Substitutions in an antibody Fv against the P4 integrase core-binding domain

The target was the core-binding domain of the integrase from Enterobacteria phage P4.

Target sequence: YTFEAIAREWHASNKRWSEDHRSRVLRYLELYIFPHIGSSDIRQLKTSHLLAPIKKVDASGKHDVAQRLQQRVTAIMRYAV

Starting Fv, numbered sequentially along each chain: VH: QVQLVQSGAEVKKPGSSVKVSCKASGGVSSADPISWVRQAPGQGLEWMGWIRLNGWYANYAQKFQGRVIITADESSNTAYMELNSLKSEDTAVYYCAKPPEFDEDSDSPTPDGALDIWGQGTMVTVSS VL: DIVLTQTPLSLPVSLGDQASISCRSSQSVVDSNGVNWLHWYLQKPGQSPKLLIYKASNRASGVPDRFSGSGSGTDFTLKISRVEAEDLGVYFCSQDVRVLVYTFGAGTKLELK

Here is the predicted structure of the unmutated complex.
Amino acid sequence: YTFEAIAREWHASNKRWSEDHRSRVLRYLELYIFPHIGSSDIRQLKTSHLLAPIKKVDASGKHDVAQRLQQRVTAIMRYAV
Amino acid sequence: QVQLVQSGAEVKKPGSSVKVSCKASGGVSSADPISWVRQAPGQGLEWMGWIRLNGWYANYAQKFQGRVIITADESSNTAYMELNSLKSEDTAVYYCAKPPEFDEDSDSPTPDGALDIWGQGTMVTVSS
Amino acid sequence: DIVLTQTPLSLPVSLGDQASISCRSSQSVVDSNGVNWLHWYLQKPGQSPKLLIYKASNRASGVPDRFSGSGSGTDFTLKISRVEAEDLGVYFCSQDVRVLVYTFGAGTKLELK
């Protein structure tokens, strides 16, 4: 019931992107999100755990990437309900 | 305009350590990954690990786990690779490299993961 | 670790020849979305590697159209339609199907007969 397992299931359910763009969406989660929270039980994650990796990306100057990651993480949490 | 500039060549004795620096300039984000790759004379390329300049954590190739320490200093945009317990077989050119910048929203194929930007290399010679 | 096996290890050519270099992976380098995470580089003597092809078939910026990549899964090919003097050097394939976890082929030396 890990964040990563649910995120991969959510990602597989979305068919609207091109193949390359779909791969990039997942790669960005693998690069920026999963190292921090991927192995965590999704039911026990708090808002502060979800925001921490996103804030690091935003502080690096990648504001658009941070915004998209926040949107993806929010969608994953909604999907898990 | 993105550049990776590495520290100069080093000559080391067996059993010692070396620390190679890689300074990023020209608009590199501190979240950008920096990979370390070495090449022994006349040999192929060997990935060692990577880190982001903002220093979240390092990732290591299994072969180098326990011998290499990869760090970053965000304030100076510099990554470091330290290799300890040097042996003659560690004689190599050590490179830092990163993927290029690209439009993350493109539906066209993007060069994610491809190492397009390379430092000039740092020759490390380990001799008895 | 995913092992990349290149053939041939040495490829003698004349200028103007077509050249073909193979890269075979011990495990698939295609992800669940159909993207092949295999890249090709050229390294000239005394220089850093230069990216030629990314994701199996996409030319990097500034790479002439005489270079083409093909293949999927475990078998990949780099072709040079007409070899020029500046194409001589060592060609490497590389993969990172696991994000930023790289392996490289041993290289193929393209050299004059």
């Amino acid at each position: 019931y890990t964040f990563e397992a649910i995120a991969r299931e959510w990602h597989a359910s979305n068919k609207r992107w091109s193949e390359d763009h779909r791969s990039r969406v997942l790669r960005y989660l693998e690069l920026y999100i999963f190292p921090h929270i991927g192995s965590s039980d999704i039911r026990q994650l708090k808002t502060s755990h979800l925001l921490a990796p996103i804030k690091k990306v935003d502080a690096s100057g990648k504001h658009d990437v941070a915004q998209r990651l926040q949107q993806r993480v929010t969608a994953i949490m909604r999907y898990a309900v | 305009q993105v550049q990776l500039v590495q520290s100069g060549a080093e000559v080391k004795k067996p059993g010692s350590s070396v620390k190679v620096s890689c300074k990023a300039s020209g608009g590199v984000s501190s979240a950008d990954p920096i990979s370390w790759v070495r090449q022994a004379p006349g040999q192929g390329l060997e990935w060692m690990g990577w880190i982001r300049l903002n220093g979240w954590y390092a990732n290591y190739a299994q072969k180098f786990q326990g011998r290499v320490i990869i760090t970053a200093d965000e304030s100076s945009n510099t990554a470091y690779m330290e290799l300890n317990s040097l042996k003659s077989e560690d004689t190599a050119v050590y490179y830092c490299a990163k993927p290029p910048e690209f439009d993350e929203d493109s539906d066209s194929p993007t060069p994610d993961g491809a190492l397009d930007i390379w430092g000039q290399g740092t020759m490390v010679t380990v001799s008895s | 670790d995913i092992v990349l096996t290149q053939t041939p290890l040495s490829l003698p050519v004349s200028l103007g020849d077509q050249a073909s270099i193979s890269c075979r992976s011990s495990q698939s380098v295609v992800d669940s979305n159909g993207v092949n995470w295999l890249h090709w580089y050229l390294q000239k003597p005394g220089q850093s590697p230069k990216l030629l092809i990314y994701k199996a078939s996409n030319r990097a910026s500034g790479v002439p159209d005489r270079f083409s990549g093909s293949g999927s899964g475990t078998d990949f090919t780099l072709k040079i339609s007409r070899v020029e003097a500046e194409d001589l050097g060592v060609y490497f394939c590389s993969q990172d199907v696991r994000v930023l976890v790289y392996t490289f082929g041993a290289g193929t030396k393209l050299e004059l007969k």

Every structure and outcome here was computed, and none was confirmed by experiment.

1. With H:D32F and H:P109H present, the binder's hold on the target was predicted to loosen greatly (H: and L: mark the binder's heavy and light chains, and target residues have no prefix). In CDR-H1, H:D32 had formed a salt bridge with K62, which phenylalanine cannot do, while H:P109 in CDR-H3 had rested against D20. The variant could not be placed reliably, and either substitution may have been responsible. The starting Fv remained the template, the best design so far.

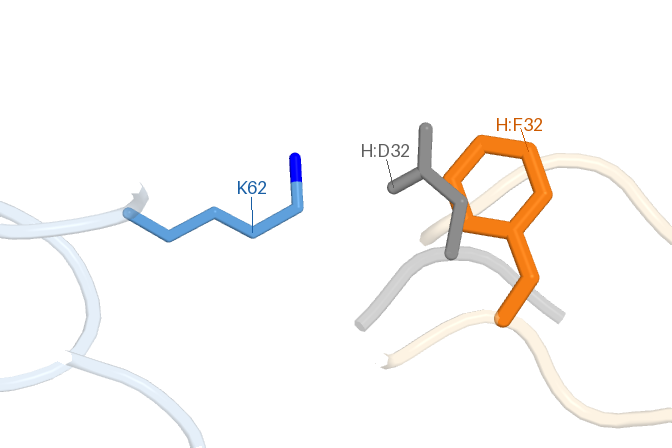
H:D32F is shown with the old side chain in gray, the new one in orange and target K62 in blue. The close-ups each come from a single predicted structure, whose polar contacts are dashed; the text goes by what most predictions agree on, which may be fewer bonds.

2. There was reason to expect that H:D112E made binding weaker. This CDR-H3 aspartate lay against R24, near the similarly charged D20. The longer glutamate added a salt bridge to R24 but stayed close to D20. Elsewhere, H:E104 gained salt bridges to R68 and R72, while H:W50 and H:R52 lost their packing against L31, as did H:D105 against R68. Those losses may have outweighed the new charge pairs.

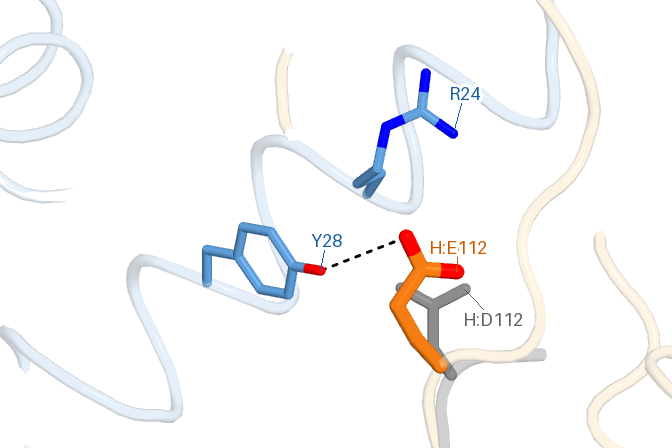
H:D112E is shown with target R24 and Y28.

3. As for H:A31K, predicted binding suffered badly. The small CDR-H1 alanine had sat against K62, and the variant found no dependable binding position. A long, positive side chain probably crowded this spot and repelled the target's lysine.

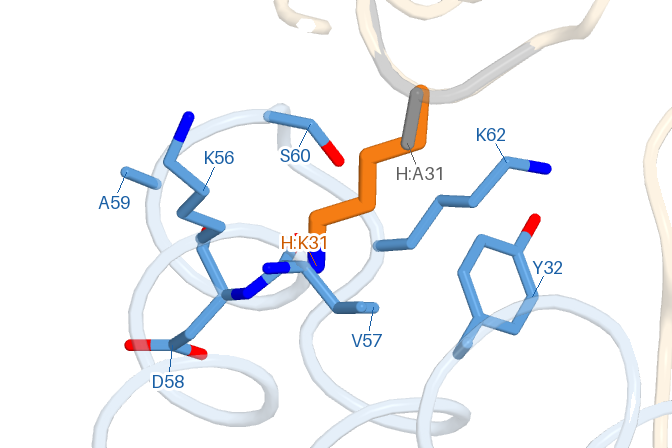
H:A31K is overlaid on the template's pose, near target residues including Y32, S60 and K62.

4. Provided H:P109F and L:V99I were present, the modelled hold loosened sharply. H:P109 had touched D20, and L:V99 in CDR-L3 had nestled against R27, E30 and L31. Both replacements added bulk, and one removed proline's restraint on the backbone, but no trustworthy complex emerged to show which mattered.

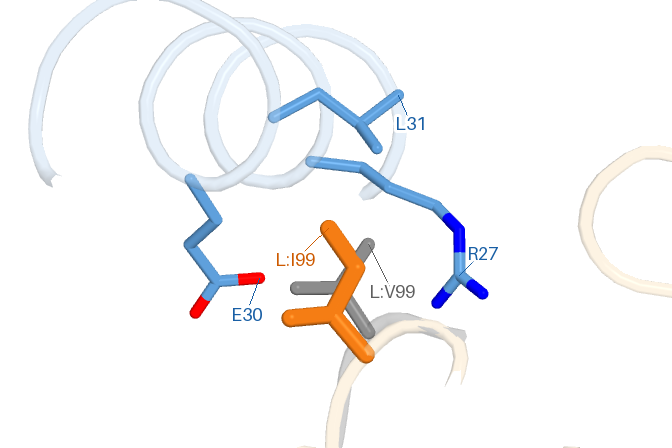
L:V99I is shown with target R27, E30 and L31.

5. H:S30A was expected to make binding neither stronger nor weaker. In CDR-H1, the serine had only grazed S60, and alanine settled more closely against it. The hydroxyl seemed dispensable, and the template stayed as it was.

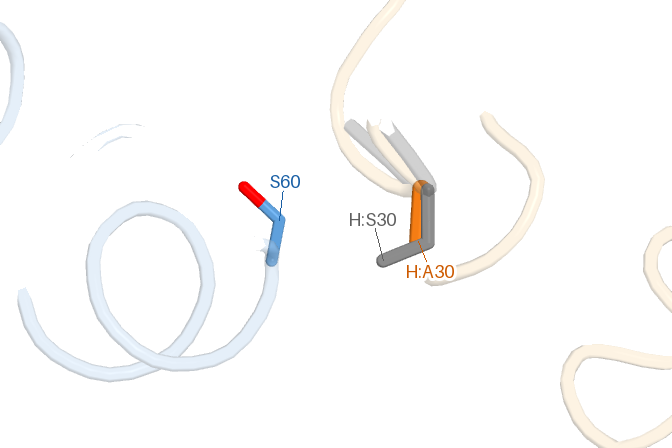
H:S30A is shown with target S60.

6. In the case of H:S108G, computed binding was essentially unaffected. Serine and glycine alike merely brushed D20 and R24 from CDR-H3. A backbone hydrogen bond appeared between H:N54 and K56, perhaps offsetting packing lost by H:R52 and H:W56. The substitution was not kept.

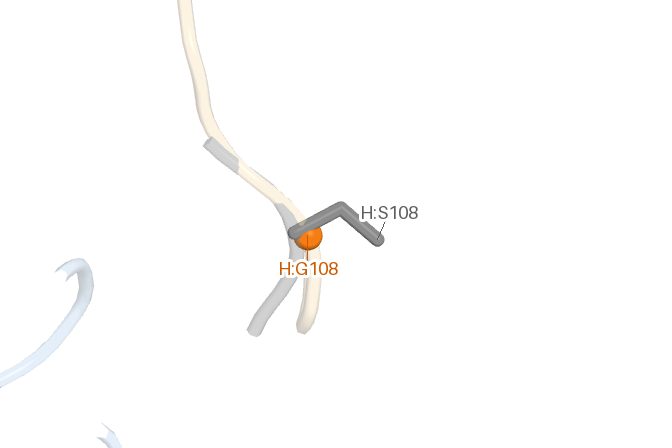
H:S108G is shown with no target residue near enough to draw.

7. With L:W37E in place, the hold was predicted to loosen greatly. This framework tryptophan had lain against R27. Glutamate might in principle pair with arginine, yet the variant had no reliable placement, suggesting that charge could not replace the ring's broad surface.

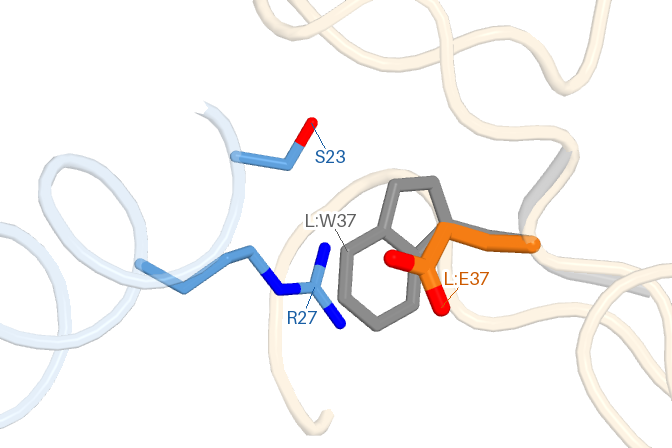
L:W37E is overlaid on the template's pose beside target S23 and R27.

8. There was reason to expect that L:W37Q made binding much weaker. Again no convincing complex formed. Since glutamine is neutral, losing the aromatic face against R27 explained both results better than an unwelcome negative charge did.

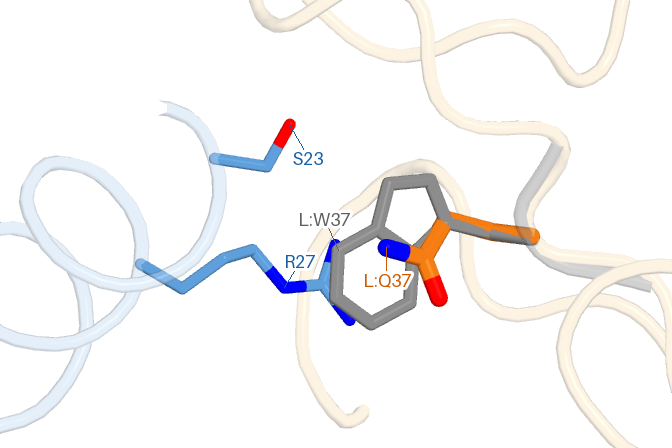
L:W37Q is overlaid on the template's pose beside target S23 and R27.

9. On the matter of L:W37Y, predicted binding improved. Tyrosine kept a ring against R27 and added a hydrogen bond to S23. H:F102 also met Y28 and H:D112 formed a salt bridge with R27, although CDR-H2 lost some packing. Taken together, the variants here suggested a need for an aromatic ring, with a benefit from a well-placed hydroxyl. This variant became the template.

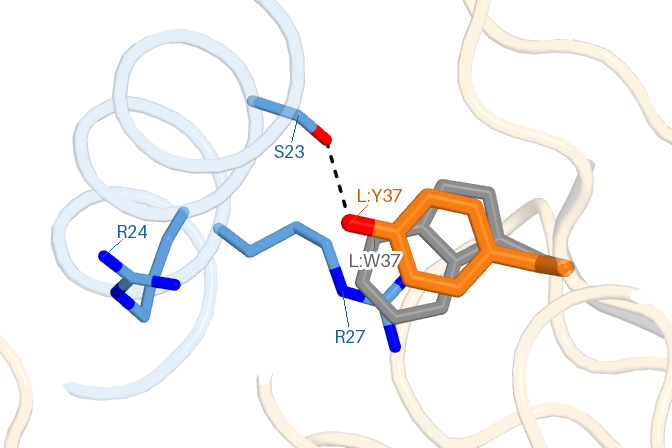
L:W37Y is shown with target S23, R24 and R27.

10. Once L:D31Y was present, the modelled hold loosened sharply. The CDR-L1 aspartate had made a hydrogen bond to S23. Trading that small polar group for a large ring may have disturbed the fit in this template, but the complex was too uncertain to reveal a cause.

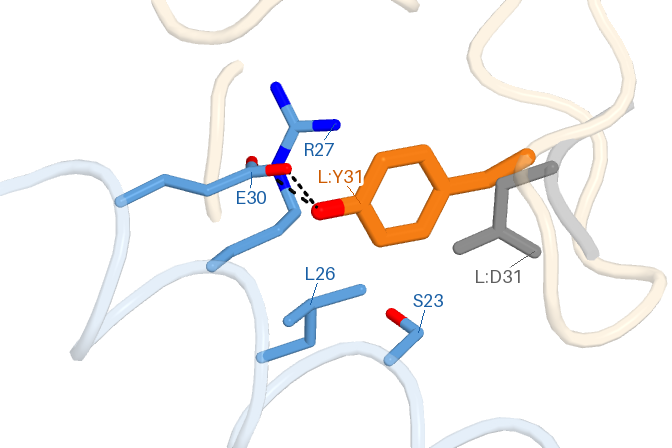
L:D31Y is shown with target S23, L26, R27 and E30.

11. H:R52F was expected to make binding stronger. The CDR-H2 arginine had leaned on Y32 and hydrogen-bonded to the backbone of L31. Phenylalanine lay against both residues, while H:Y57 took over bonding to that backbone and H:W56 regained contact with V57. A nonpolar ring plausibly suited this leucine and tyrosine patch better than a charged group. The substitution joined L:W37Y in the template.

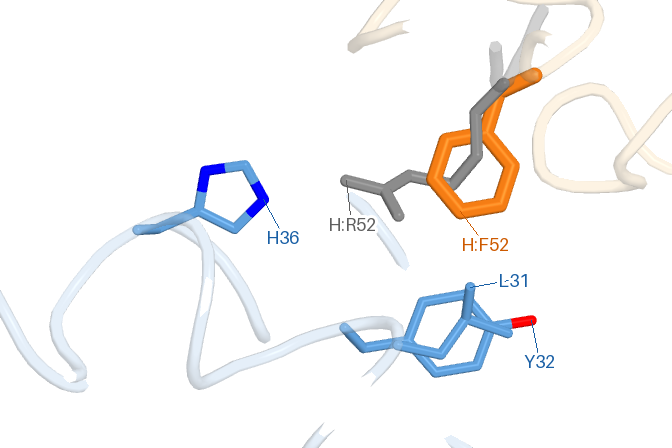
H:R52F is shown with target L31, Y32 and H36.

12. As for H:Y57G, computed binding suffered. This CDR-H2 tyrosine had covered P35 and H36 as well as bonding to the L31 backbone, whereas glycine kept no lasting contact. H:E104 also lost its links to H21 and R72. Removing the ring probably cost useful surface and may have made the loop more flexible, so the tyrosine stayed.

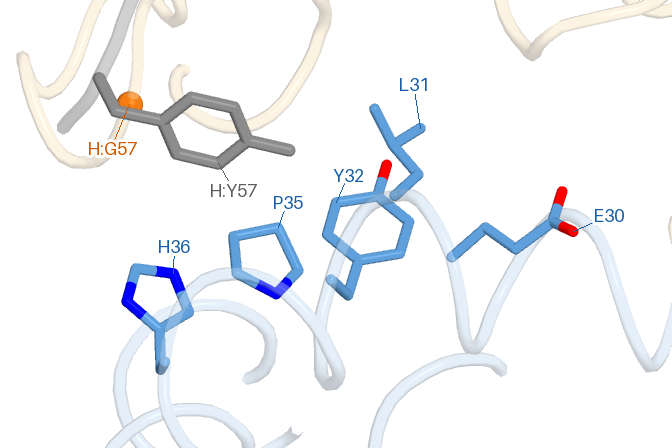
H:Y57G is shown with target residues including L31, P35 and H36.

13. Provided H:D103W and H:P109G were present, the hold was predicted to loosen greatly. In CDR-H3, H:D103 had skimmed R24, and tryptophan reached V65 instead. Glycine, like the proline in this template, scarcely met D20. The neighbouring H:T110, however, lost its hydrogen bonds to D20 and R24, and H:D112 lost its salt bridge to R27. Either substitution could have shifted the loop and broken this polar network.

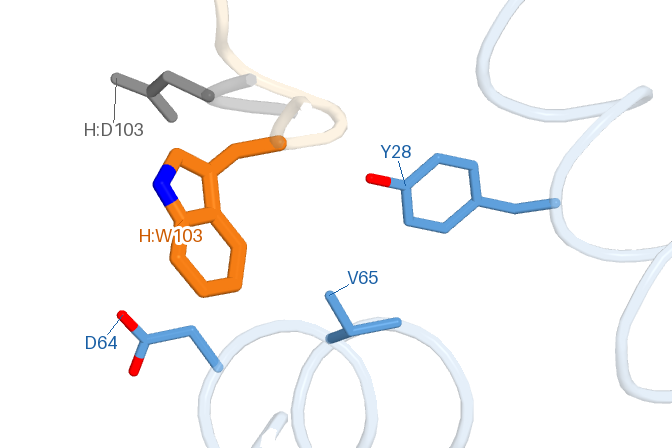
H:D103W is shown with target Y28, D64 and V65.

14. There was reason to expect that H:F102W left binding about as strong as before. The CDR-H3 phenylalanine had rested against R24 and Y28. Tryptophan spread across R27, Y28 and L31, with a backbone hydrogen bond to Y28. The contacts did not explain why this wider reach brought no clear gain, and the template was unchanged.

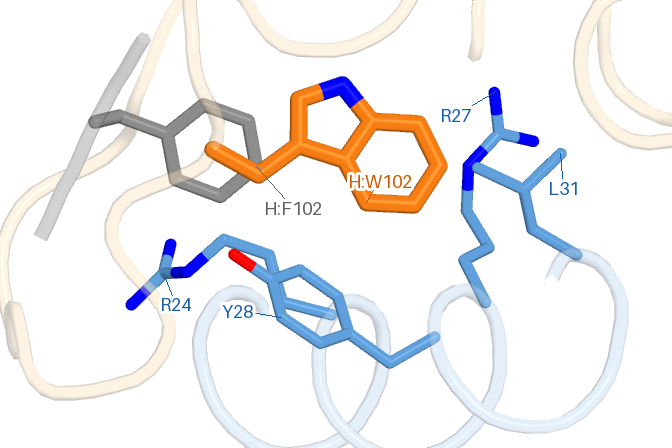
H:F102W is shown with target R24, R27, Y28 and L31.

15. On the matter of H:S29K together with H:F102I, predicted binding improved. In CDR-H1, lysine gave up the serine's hydrogen bonds to S60 and lay along G61 and K62, while the backbone of H:S30 bonded to that of S60. Isoleucine preserved the contacts with R24 and Y28 using a smaller, branched side chain, although the salt bridge from H:D112 to R27 disappeared. Either loop may have fitted better, and neither substitution was tested alone. Both entered the template.

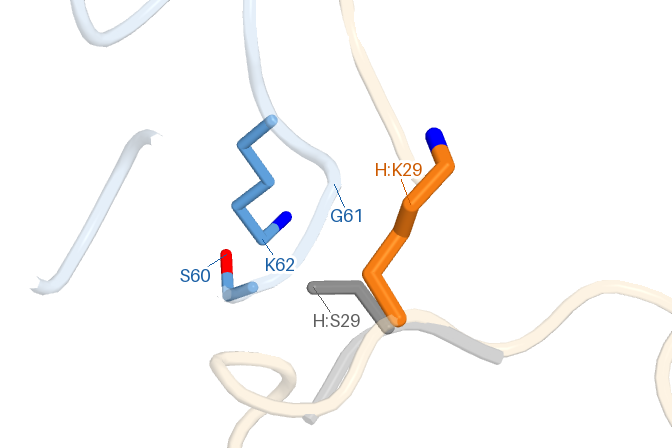
H:S29K is shown with target S60, G61 and K62.

16. With L:D31Y present in this newer template, the modelled hold stayed about the same. In place of the aspartate's hydrogen bond to S23, tyrosine lay across S23, L26, R27 and E30 and bonded to E30 and the R27 backbone, while L:N33 lost its hydrogen bond to R22. The contrast with variant 10 suggested that tolerance of this ring depended on the intervening heavy-chain substitutions. It was not carried forward.

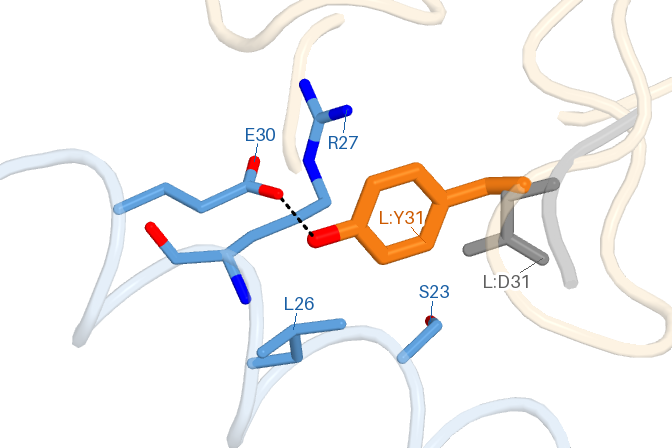
L:D31Y is shown with target S23, L26, R27 and E30.

The best design overall was variant 15, which carried H:S29K, H:R52F, H:F102I and L:W37Y. Its interface was modelled with confidence, and it was predicted to bind far better than the starting Fv.

Final sequence: VH: QVQLVQSGAEVKKPGSSVKVSCKASGGVKSADPISWVRQAPGQGLEWMGWIFLNGWYANYAQKFQGRVIITADESSNTAYMELNSLKSEDTAVYYCAKPPEIDEDSDSPTPDGALDIWGQGTMVTVSS VL: DIVLTQTPLSLPVSLGDQASISCRSSQSVVDSNGVNYLHWYLQKPGQSPKLLIYKASNRASGVPDRFSGSGSGTDFTLKISRVEAEDLGVYFCSQDVRVLVYTFGAGTKLELK

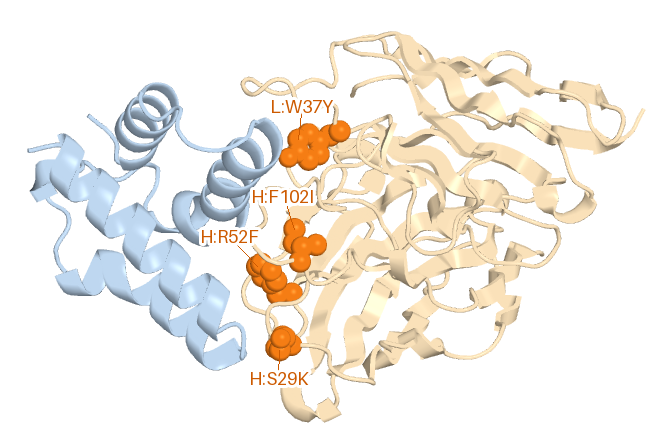
The final complex is shown with the target in pale blue, the binder in pale orange and the side chains changed from the start as orange spheres.

For this target, the predictions favored aromatic side chains over the patch around L31, Y32, P35 and H36, supplied by H:W50, H:F52, H:W56 and H:Y57. They also favored a ring against R27, best provided by L:Y37 with its hydrogen bond to S23. Beside Y28, H:102 accommodated each hydrophobic side chain tried, with no advantage for the largest. Acidic residues met the surrounding positive charges: H:D32 and H:E101 at K62, H:E104 and H:D105 around R68 and R72, H:D112 at R24, and L:D96 at R27. Most of those pairings were never tested individually.

The predictions disfavored replacing the small H:A31 with lysine, lengthening H:D112, and removing the ring at L:37 or H:57. Every variant that replaced H:P109 fared far worse, although each carried another substitution, so keeping that proline was only a precaution. Added contacts alone were a poor guide, and a substitution's predicted effect could change with its template.